# Mutating a minibinder against a Rhodococcus hydrogenase maturation protease

The target is a hydrogenase maturation protease from Rhodococcus.

Target sequence: MTAVVIALGDEFRGDDGVGPAMARVLDGCGLPARIVVSRGDPVELIDWWNGVHVAVILDAVTHVHPWPGSVRVIDPADLQTTAAGTHGFDLGAAIALGRALDRMPDRLVIVGIEITAPGRGPGLSAAVAAAAPEVSRTVVAAIAGEAPHSDR

Starting binder sequence: SSELIQLLVELYRYISKGGDEDDKKIEKKWEKKIKKIGDDDDDIDFSLFFAKSIISYLRRKNNQ

In silico complex, binder last:
Amino acid sequence: MTAVVIALGDEFRGDDGVGPAMARVLDGCGLPARIVVSRGDPVELIDWWNGVHVAVILDAVTHVHPWPGSVRVIDPADLQTTAAGTHGFDLGAAIALGRALDRMPDRLVIVGIEITAPGRGPGLSAAVAAAAPEVSRTVVAAIAGEAPHSDR
Amino acid sequence: SSELIQLLVELYRYISKGGDEDDKKIEKKWEKKIKKIGDDDDDIDFSLFFAKSIISYLRRKNNQ
Repeated sequence: MTAVVIALGDEFRGDDGVGPAMARVLDGCGLPARIVVSRGDPVELIDWWNGVHVAVILDAVTHVHPWPGSVRVIDPADLQTTAAGTHGFDLGAAIALGRALDRMPDRLVIVGIEITAPGRGPGLSAAVAAAAPEVSRTVVAAIAGEAPHSDR
Repeated sequence: SSELIQLLVELYRYISKGGDEDDKKIEKKWEKKIKKIGDDDDDIDFSLFFAKSIISYLRRKNNQ
């Protein structure tokens, strides 16, 4: 069994806590995967995902008009080094470097947890709780080798 | 850019082989290469951060 869920964020920064909070919720779900938190250091990401069967990246993505609990599977080809999210500058580059080094998982799935700008919608705990069912389903599907329902 | 990624690949492989230069000398060497190739301040800053991450992370791993 070689599956890892990597939640991007910094637990000690309130504006960057969605990923770590989601990781704590998922850890309680008994998923067949190791669940880790990363601040987005590109070499650390490559080290976690190299050689695993399925790597799932969780990152918070700011949208102008998100719905509570909304998640989106992101095509790596659509990533920019300046992509939205709490670690928007590193993920695309980590993927490019990992590919160039031939240090990649068999499958890499990127799940964006859509959040609102501050002052709109529910707080962090409510946003995580709203998204957890869909994130869990997406992770399980990814581990099972199924195409996510709306990944294109 | 792909040129900057290839510089980072070279650094990764150099450190992984246990290069014997000290870290600050390596940082200066790659900094010069990155600045020579990069044409965008954001790409340069990003590549410098990446280079420091490679050196720091792999040196810690090798010392364990």

All structures and binding outcomes here are computed predictions, with no experiments behind them.

## Tyr12 to Ile

Changing the binder's Tyr12 to Ile gives a variant that is predicted to bind worse than the parent, the best design so far, which here is the starting sequence. Tyr12, on helix 1, rests against the target's Leu101 and Arg103 and hydrogen-bonds to the arginine. Isoleucine is hydrophobic but shorter and has no hydroxyl, so it probably cannot serve both partners. The variant has no reliable predicted pose, and Tyr12 stays.

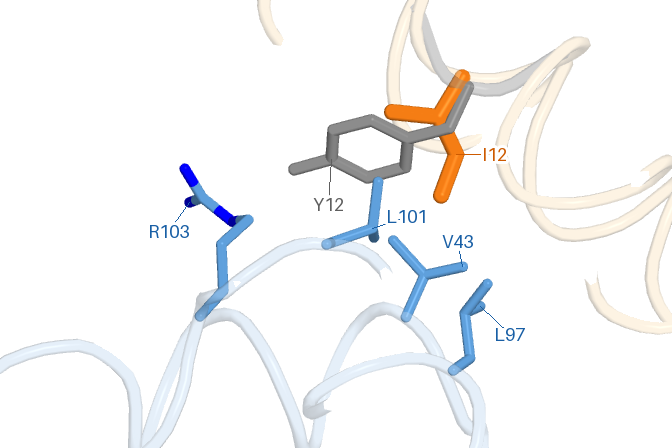
Tyr12 to Ile, overlaid on the parent's pose near target Val43, Leu97, Leu101 and Arg103, with the old side chain gray, the new one orange and target residues blue. These views use one predicted model apiece and draw its polar contacts as dashes; a bond that most other predictions lack is treated as absent in the text.

## Ser53 to Phe

With Ser53 mutated to Phe, predicted affinity decreases. This serine on the binder's helix 3 makes a hydrogen bond to Asp41 in a target loop. Phenylalanine gives up that bond and brings a bulky, nonpolar ring toward a carboxylate, a likely mismatch. The prediction cannot place the variant with confidence, and the mutation is dropped.

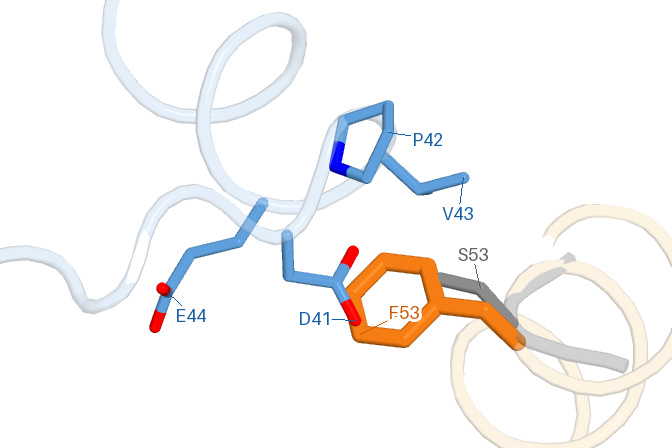
Ser53 to Phe, overlaid on the parent's pose beside target Asp41, Pro42, Val43 and Glu44.

## Ile54 to Leu

The Ile54 to Leu variant comes out behind in the prediction. Ile54, also on helix 3, sits against the target's Val43. Leucine has the same atoms but branches farther from the backbone, and even this leaves the pose uncertain. Shape may matter here as well as hydrophobicity, so the parent keeps its isoleucine.

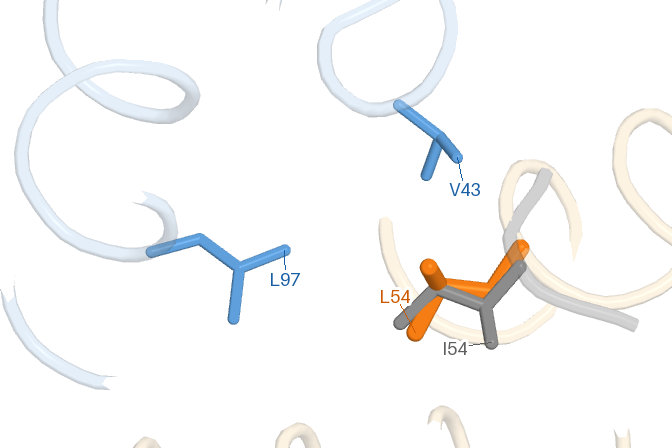
Ile54 to Leu, with target Val43 and Leu97.

## Tyr12 to Asp

Mutating Tyr12 to Asp lowers predicted affinity. An aspartate could in principle pair with the target's Arg103, but it has much less reach than tyrosine and little nonpolar surface to offer the target's Leu101. No dependable pose emerges, which suggests that a complementary charge cannot stand in for the ring. The mutation is discarded.

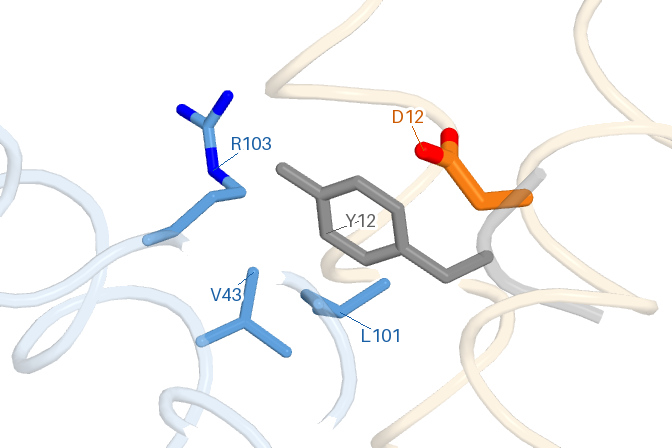
Tyr12 to Asp, superimposed on the parent's pose with target Val43, Leu101 and Arg103.

## Leu8 to Phe and Tyr12 to His

Together, Leu8 to Phe and Tyr12 to His come out behind in the prediction. Both lie on helix 1, where the parent's Leu8 only grazes the target's Leu97. Phenylalanine adds bulk there, while histidine offers the target's Leu101 and Arg103 a smaller, more polar ring than tyrosine. The pose is unreliable, and either mutation could be responsible. Neither is kept.

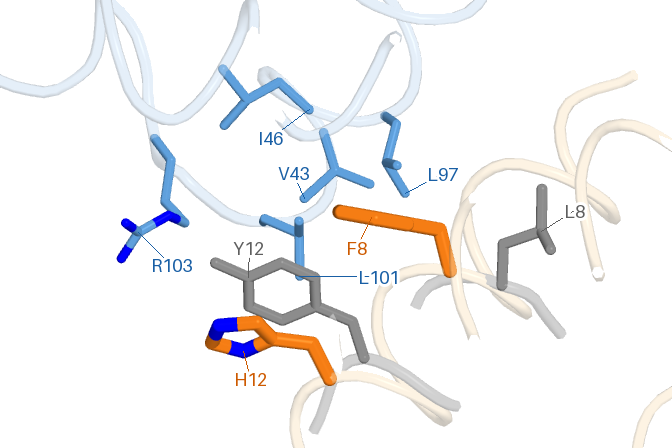
Leu8 to Phe and Tyr12 to His, overlaid on the parent's pose near target Val43, Ile46, Leu97, Leu101 and Arg103.

## Ile5 to Tyr

Ile5 to Tyr is predicted to bind worse. Ile5 sits early in helix 1 and just brushes the target's Ala96 and Ala100. Alanines leave a shallow helical surface that may offer a large ring little to grip, though without a trustworthy pose this is a guess. The parent is unchanged.

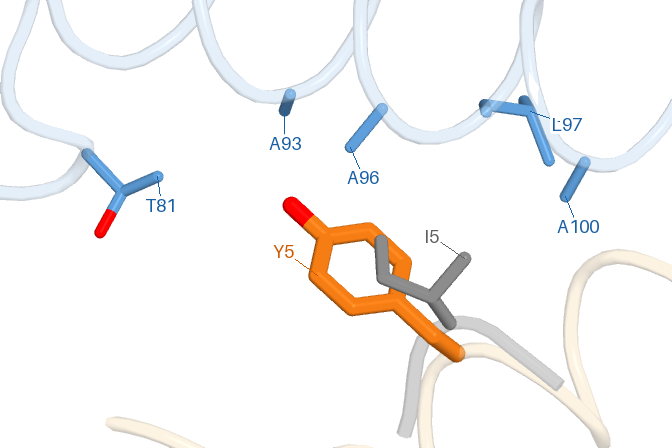
Ile5 to Tyr, with target Thr81, Ala93, Ala96, Leu97 and Ala100.

## Lys61 to Glu

Predicted affinity decreases when Lys61 becomes Glu. Near the end of the binder's helix 3, the lysine forms a salt bridge with the target's Asp47. Reversing the charge would turn attraction into repulsion, a plausible reason why the variant finds no convincing pose. Lys61 stays.

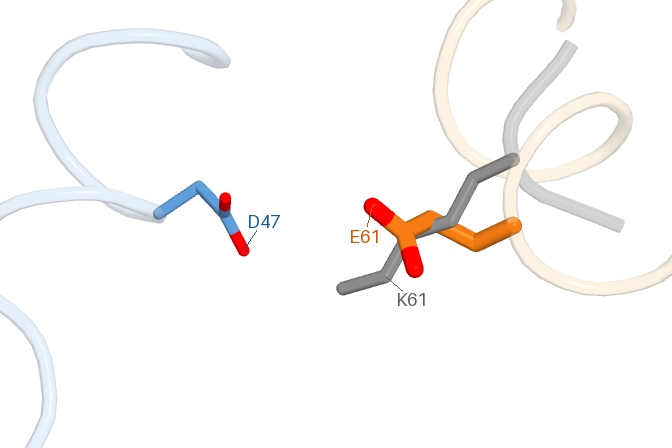
Lys61 to Glu, with target Asp47.

## Phe49 to Trp

The Phe49 to Trp variant is predicted to bind better. In the parent, this helix 3 residue leans on the target's Pro42. Tryptophan keeps that contact and extends to Phe89, Asp90 and Ala93, so its larger ring system spans separate stretches of the target chain.

Contacts also appear elsewhere: the binder's Tyr12 meets the target's Val43, Arg13 meets Leu101, and Ile54 meets Leu97. The extra buried surface, and perhaps a snugger fit overall, likely account for the gain. This variant becomes the parent.

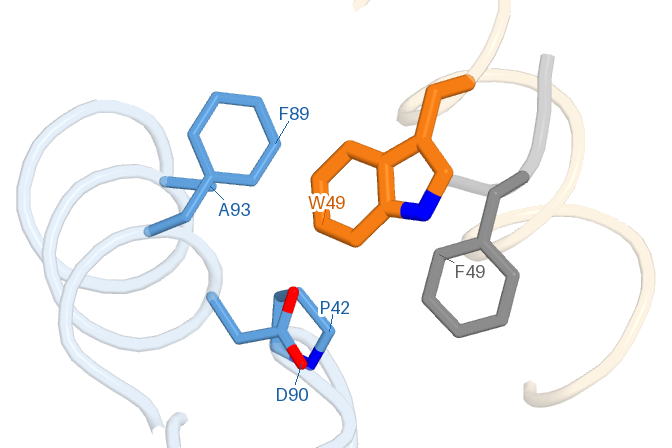
Phe49 to Trp, with target Pro42, Phe89, Asp90 and Ala93.

## Ile54 to Tyr

Ile54 to Tyr falls far behind the new parent in the prediction. The isoleucine now nestles against both Val43 and Leu97 of the target, and a long ring with a polar tip probably does not fit that hydrophobic space. As with leucine, no reliable pose results, which points to a site that is particular about shape. Ile54 is retained.

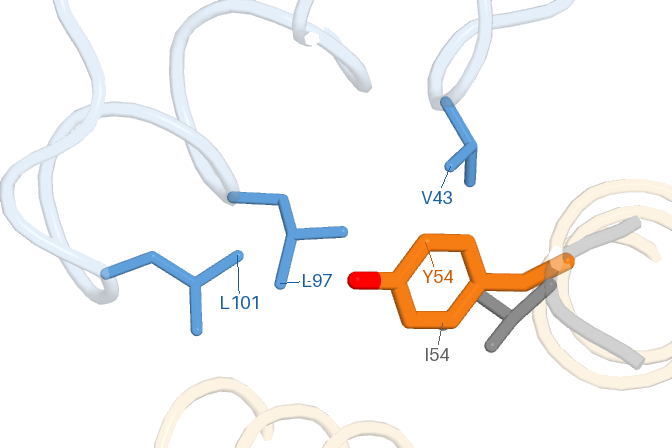
Ile54 to Tyr, overlaid on the parent's pose among target Val43, Leu97 and Leu101.

## Ile5 to Val

Shortening Ile5 to Val leaves predicted affinity about the same. Where isoleucine skims the target's Ala96 and Ala100, valine skims only Ala100. The binder's Trp49 also loses touch with the target's Phe89, and Tyr57 with Asp41, at no clear cost. Position 5 seems to contribute little direct packing, and with nothing gained the parent keeps Ile5.

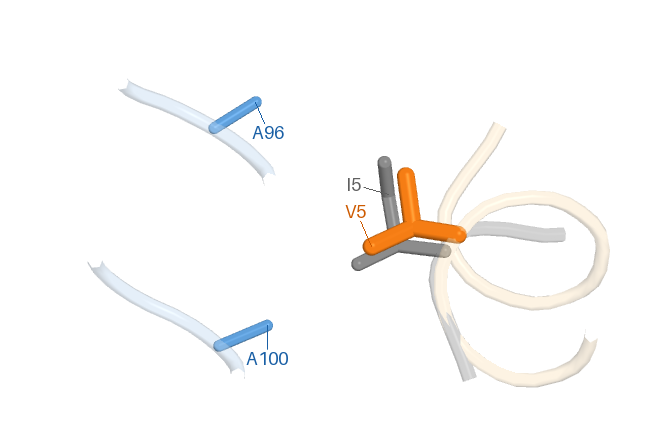
Ile5 to Val, with target Ala96 and Ala100.

## Leu58 to Glu

With Leu58 changed to Glu, the binder is predicted to bind far worse. Leu58, on helix 3, helps cover the target's Val43. Glutamate would put a charge against that hydrophobic side chain, in a region that already carries the target's acidic Glu44 and Asp47. Both effects could contribute, though the pose is too uncertain to tell. The mutation is dropped.

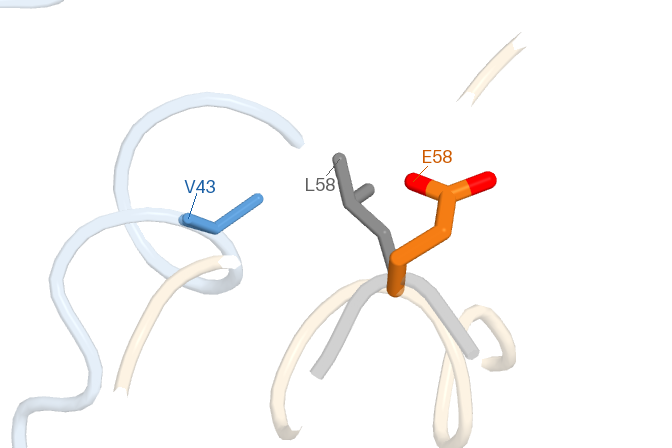
Leu58 to Glu, superimposed on the parent's pose next to target Val43.

## Arg13 to Glu

Arg13 to Glu comes out roughly level in the prediction. The arginine, on helix 1, lies against the target's Leu101, and glutamate keeps only a glancing contact there. Since even a charge reversal makes little difference, this position is probably peripheral. The parent carries on with Arg13.

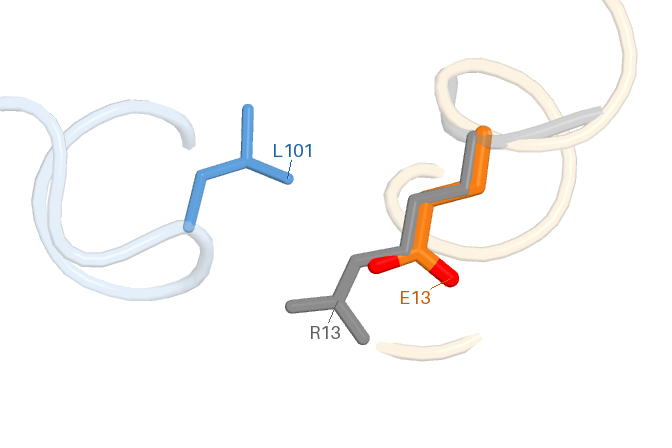
Arg13 to Glu, with target Leu101.

## Ser53 to Lys

Mutating Ser53 to Lys brings a large increase in predicted affinity. The contacts do not explain it. Serine's hydrogen bond to the target's Asp41 disappears, and lysine only lightly touches Asp41 and Val43. The binder's Arg13 also loses its packing against the target's Leu101, as does Tyr57 against Asp41.

One possibility is longer-range electrostatics, since the target's Asp41, Glu44 and Asp47 make this region negative. Lysine also favors helices more than serine does. This variant is the new parent, carrying Trp49 and Lys53.

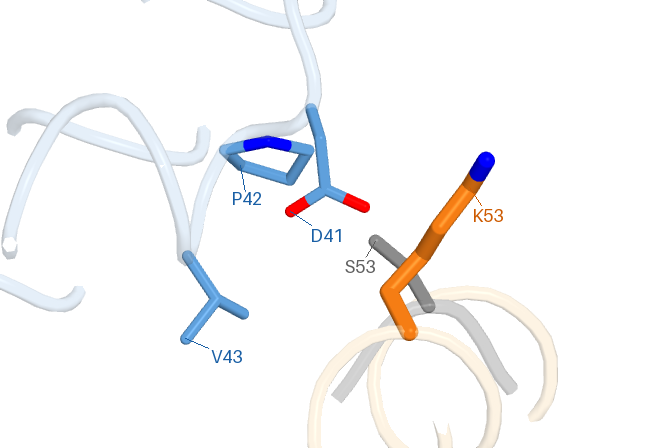
Ser53 to Lys, with target Asp41, Pro42 and Val43.

## Ile5 to Tyr, with Trp49 and Lys53 in place

On this parent, Ile5 to Tyr is again predicted to bind worse. This time there is a pose to inspect, and the tyrosine settles against the target's Ala96, where isoleucine only brushes Ala96 and Ala100. The contacts give no clear reason for the decline, but they show that closer packing need not improve a prediction. Ile5 stays.

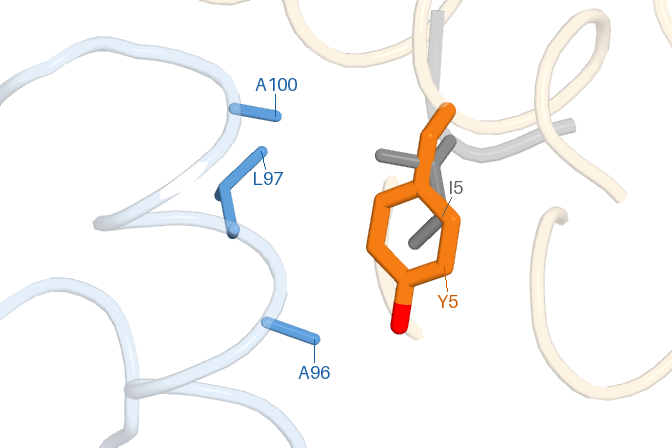
Ile5 to Tyr, with target Ala96, Leu97 and Ala100.

## Phe50 to Ala

Predicted affinity decreases sharply with Phe50 to Ala. From helix 3, the phenylalanine fills the space among the target's Pro42, Ala93 and Leu97, whereas alanine hardly reaches Pro42.

The loss spreads to its neighbors: the binder's Trp49 comes away from the target's Asp90 and Ala93, and Ile54 from Leu97. New contacts from Phe46 to the target's Asp90 and from Lys53 to Asp41 do not compensate. Position 50 appears to need enough nonpolar bulk to fill the center of the interface, and the mutation is rejected.

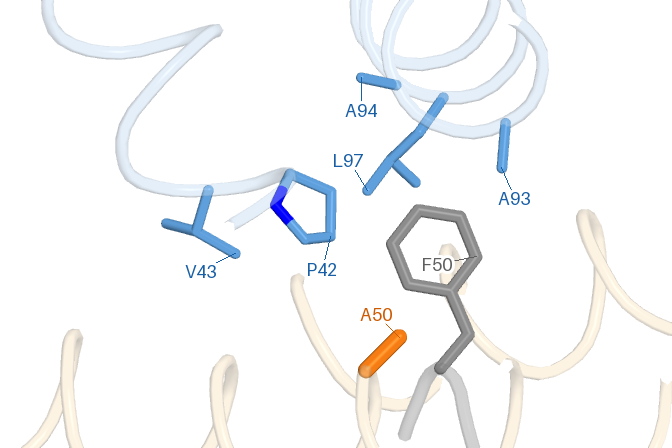
Phe50 to Ala, with target Pro42, Val43, Ala93, Ala94 and Leu97.

## Ser16 to Glu and Phe50 to Leu

The variant combining Ser16 to Glu with Phe50 to Leu comes out ahead in the prediction. Ser16, on helix 1, has no consistent contact with the target, while the longer, negative glutamate forms a salt bridge with the target's Arg103. Leu50 gives up the target's Ala93 but still holds Pro42 and Leu97, preserving packing that alanine could not.

Meanwhile, the binder's Arg13 gains a hydrogen bond to the backbone of the target's Leu101, and Lys53 settles onto Pro42. Tyr12 no longer rests against the target's Val43 or Arg103, though it keeps its hydrogen bond to the arginine. Neither mutation is tested alone, so the credit cannot be divided. Both are carried forward.

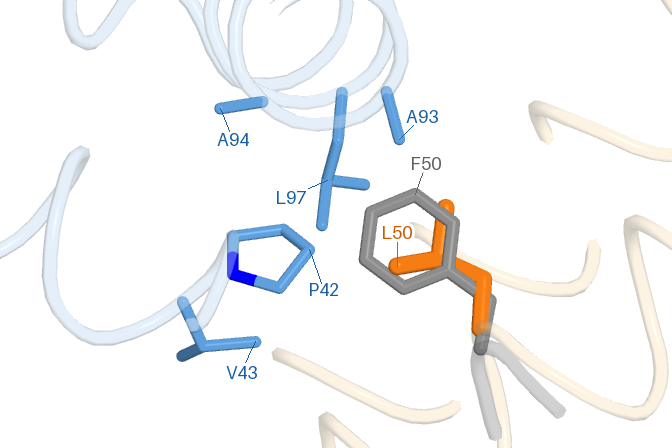
Phe50 to Leu, with target Pro42, Val43, Ala93, Ala94 and Leu97.

## Lys53 to Ile

Replacing Lys53 with Ile yields a variant predicted to bind worse. Both side chains lie against the target's Pro42, so the contacts do not distinguish them. Isoleucine does remove a positive charge from an acidic neighborhood. That explanation would also fit lysine's predicted advantage over serine and the poor showing of phenylalanine, though it remains an inference. Lys53 is kept.

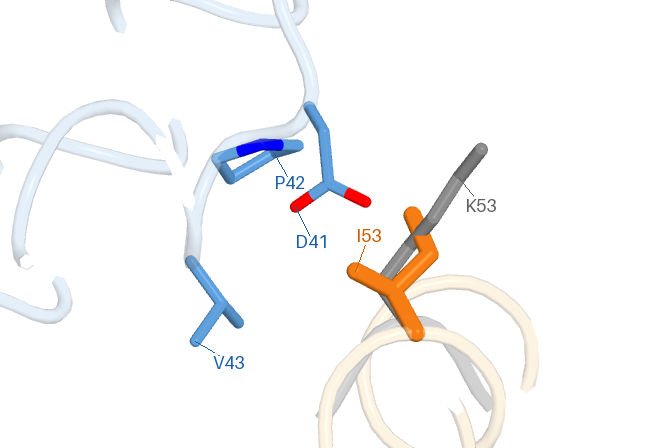
Lys53 to Ile, with target Asp41, Pro42 and Val43.

## Leu50 to Pro

Leu50 to Pro lands far behind in the prediction, with no credible pose. Leucine bridges the target's Pro42 and Leu97. Proline is shorter and cannot donate the backbone hydrogen bond a helix needs, so it probably both empties that space and distorts the binder's helix 3. The parent keeps Leu50.

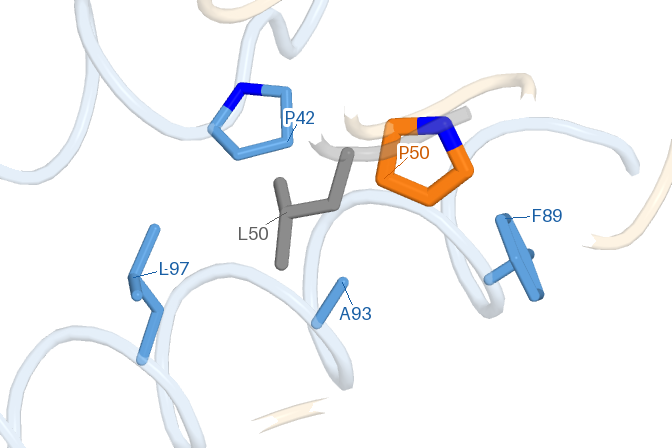
Leu50 to Pro, with target Pro42, Phe89, Ala93 and Leu97.

## The final design

The best design carries Ser16 to Glu, Phe49 to Trp, Phe50 to Leu and Ser53 to Lys. It is predicted to bind far better than the starting sequence, and its interface is modelled with confidence.

Final binder sequence: SSELIQLLVELYRYIEKGGDEDDKKIEKKWEKKIKKIGDDDDDIDFSLWLAKKIISYLRRKNNQ

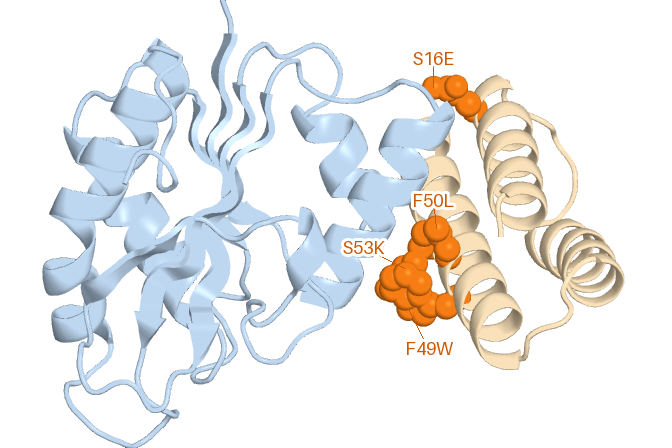
The final complex, with the target pale blue, the binder pale orange and the side chains that differ from the start as orange spheres.

## What this target wants from a binder

The predictions favor a well-fitted hydrophobic center, supplied mostly by the binder's helix 3. Trp49 spreads across the target's Pro42, Phe89, Asp90 and Ala93. Position 50 suits a substantial nonpolar residue, Leu or Phe, against the target's Pro42 and Leu97. Ile54 fits the target's Val43 and Leu97, and Leu58 adds cover over Val43. The binder's Phe46 and Tyr57 flank this center, meeting the target's Phe89 and Ala93 on one side and Val43, Glu44 and Asp47 on the other, though neither is varied here.

At the target's acidic edge, the predictions favor lysine at binder positions 53 and 61, the latter pairing with the target's Asp47. On helix 1, they favor Tyr12, which can both cover the target's Leu101 and hydrogen-bond to Arg103. The binder's untested Val9 sits against the target's Ala100 and Leu101, and Glu16 complements Arg103, although its benefit is seen only alongside Leu50.

Binder positions 5 and 13 look more forgiving, accepting Val and Glu respectively. The changes to avoid, according to the predictions, are Ala or Pro at 50, Leu or Tyr at 54, Glu at 58 or 61, nonpolar Phe or Ile at 53, Tyr at 5, and smaller stand-ins for Tyr12.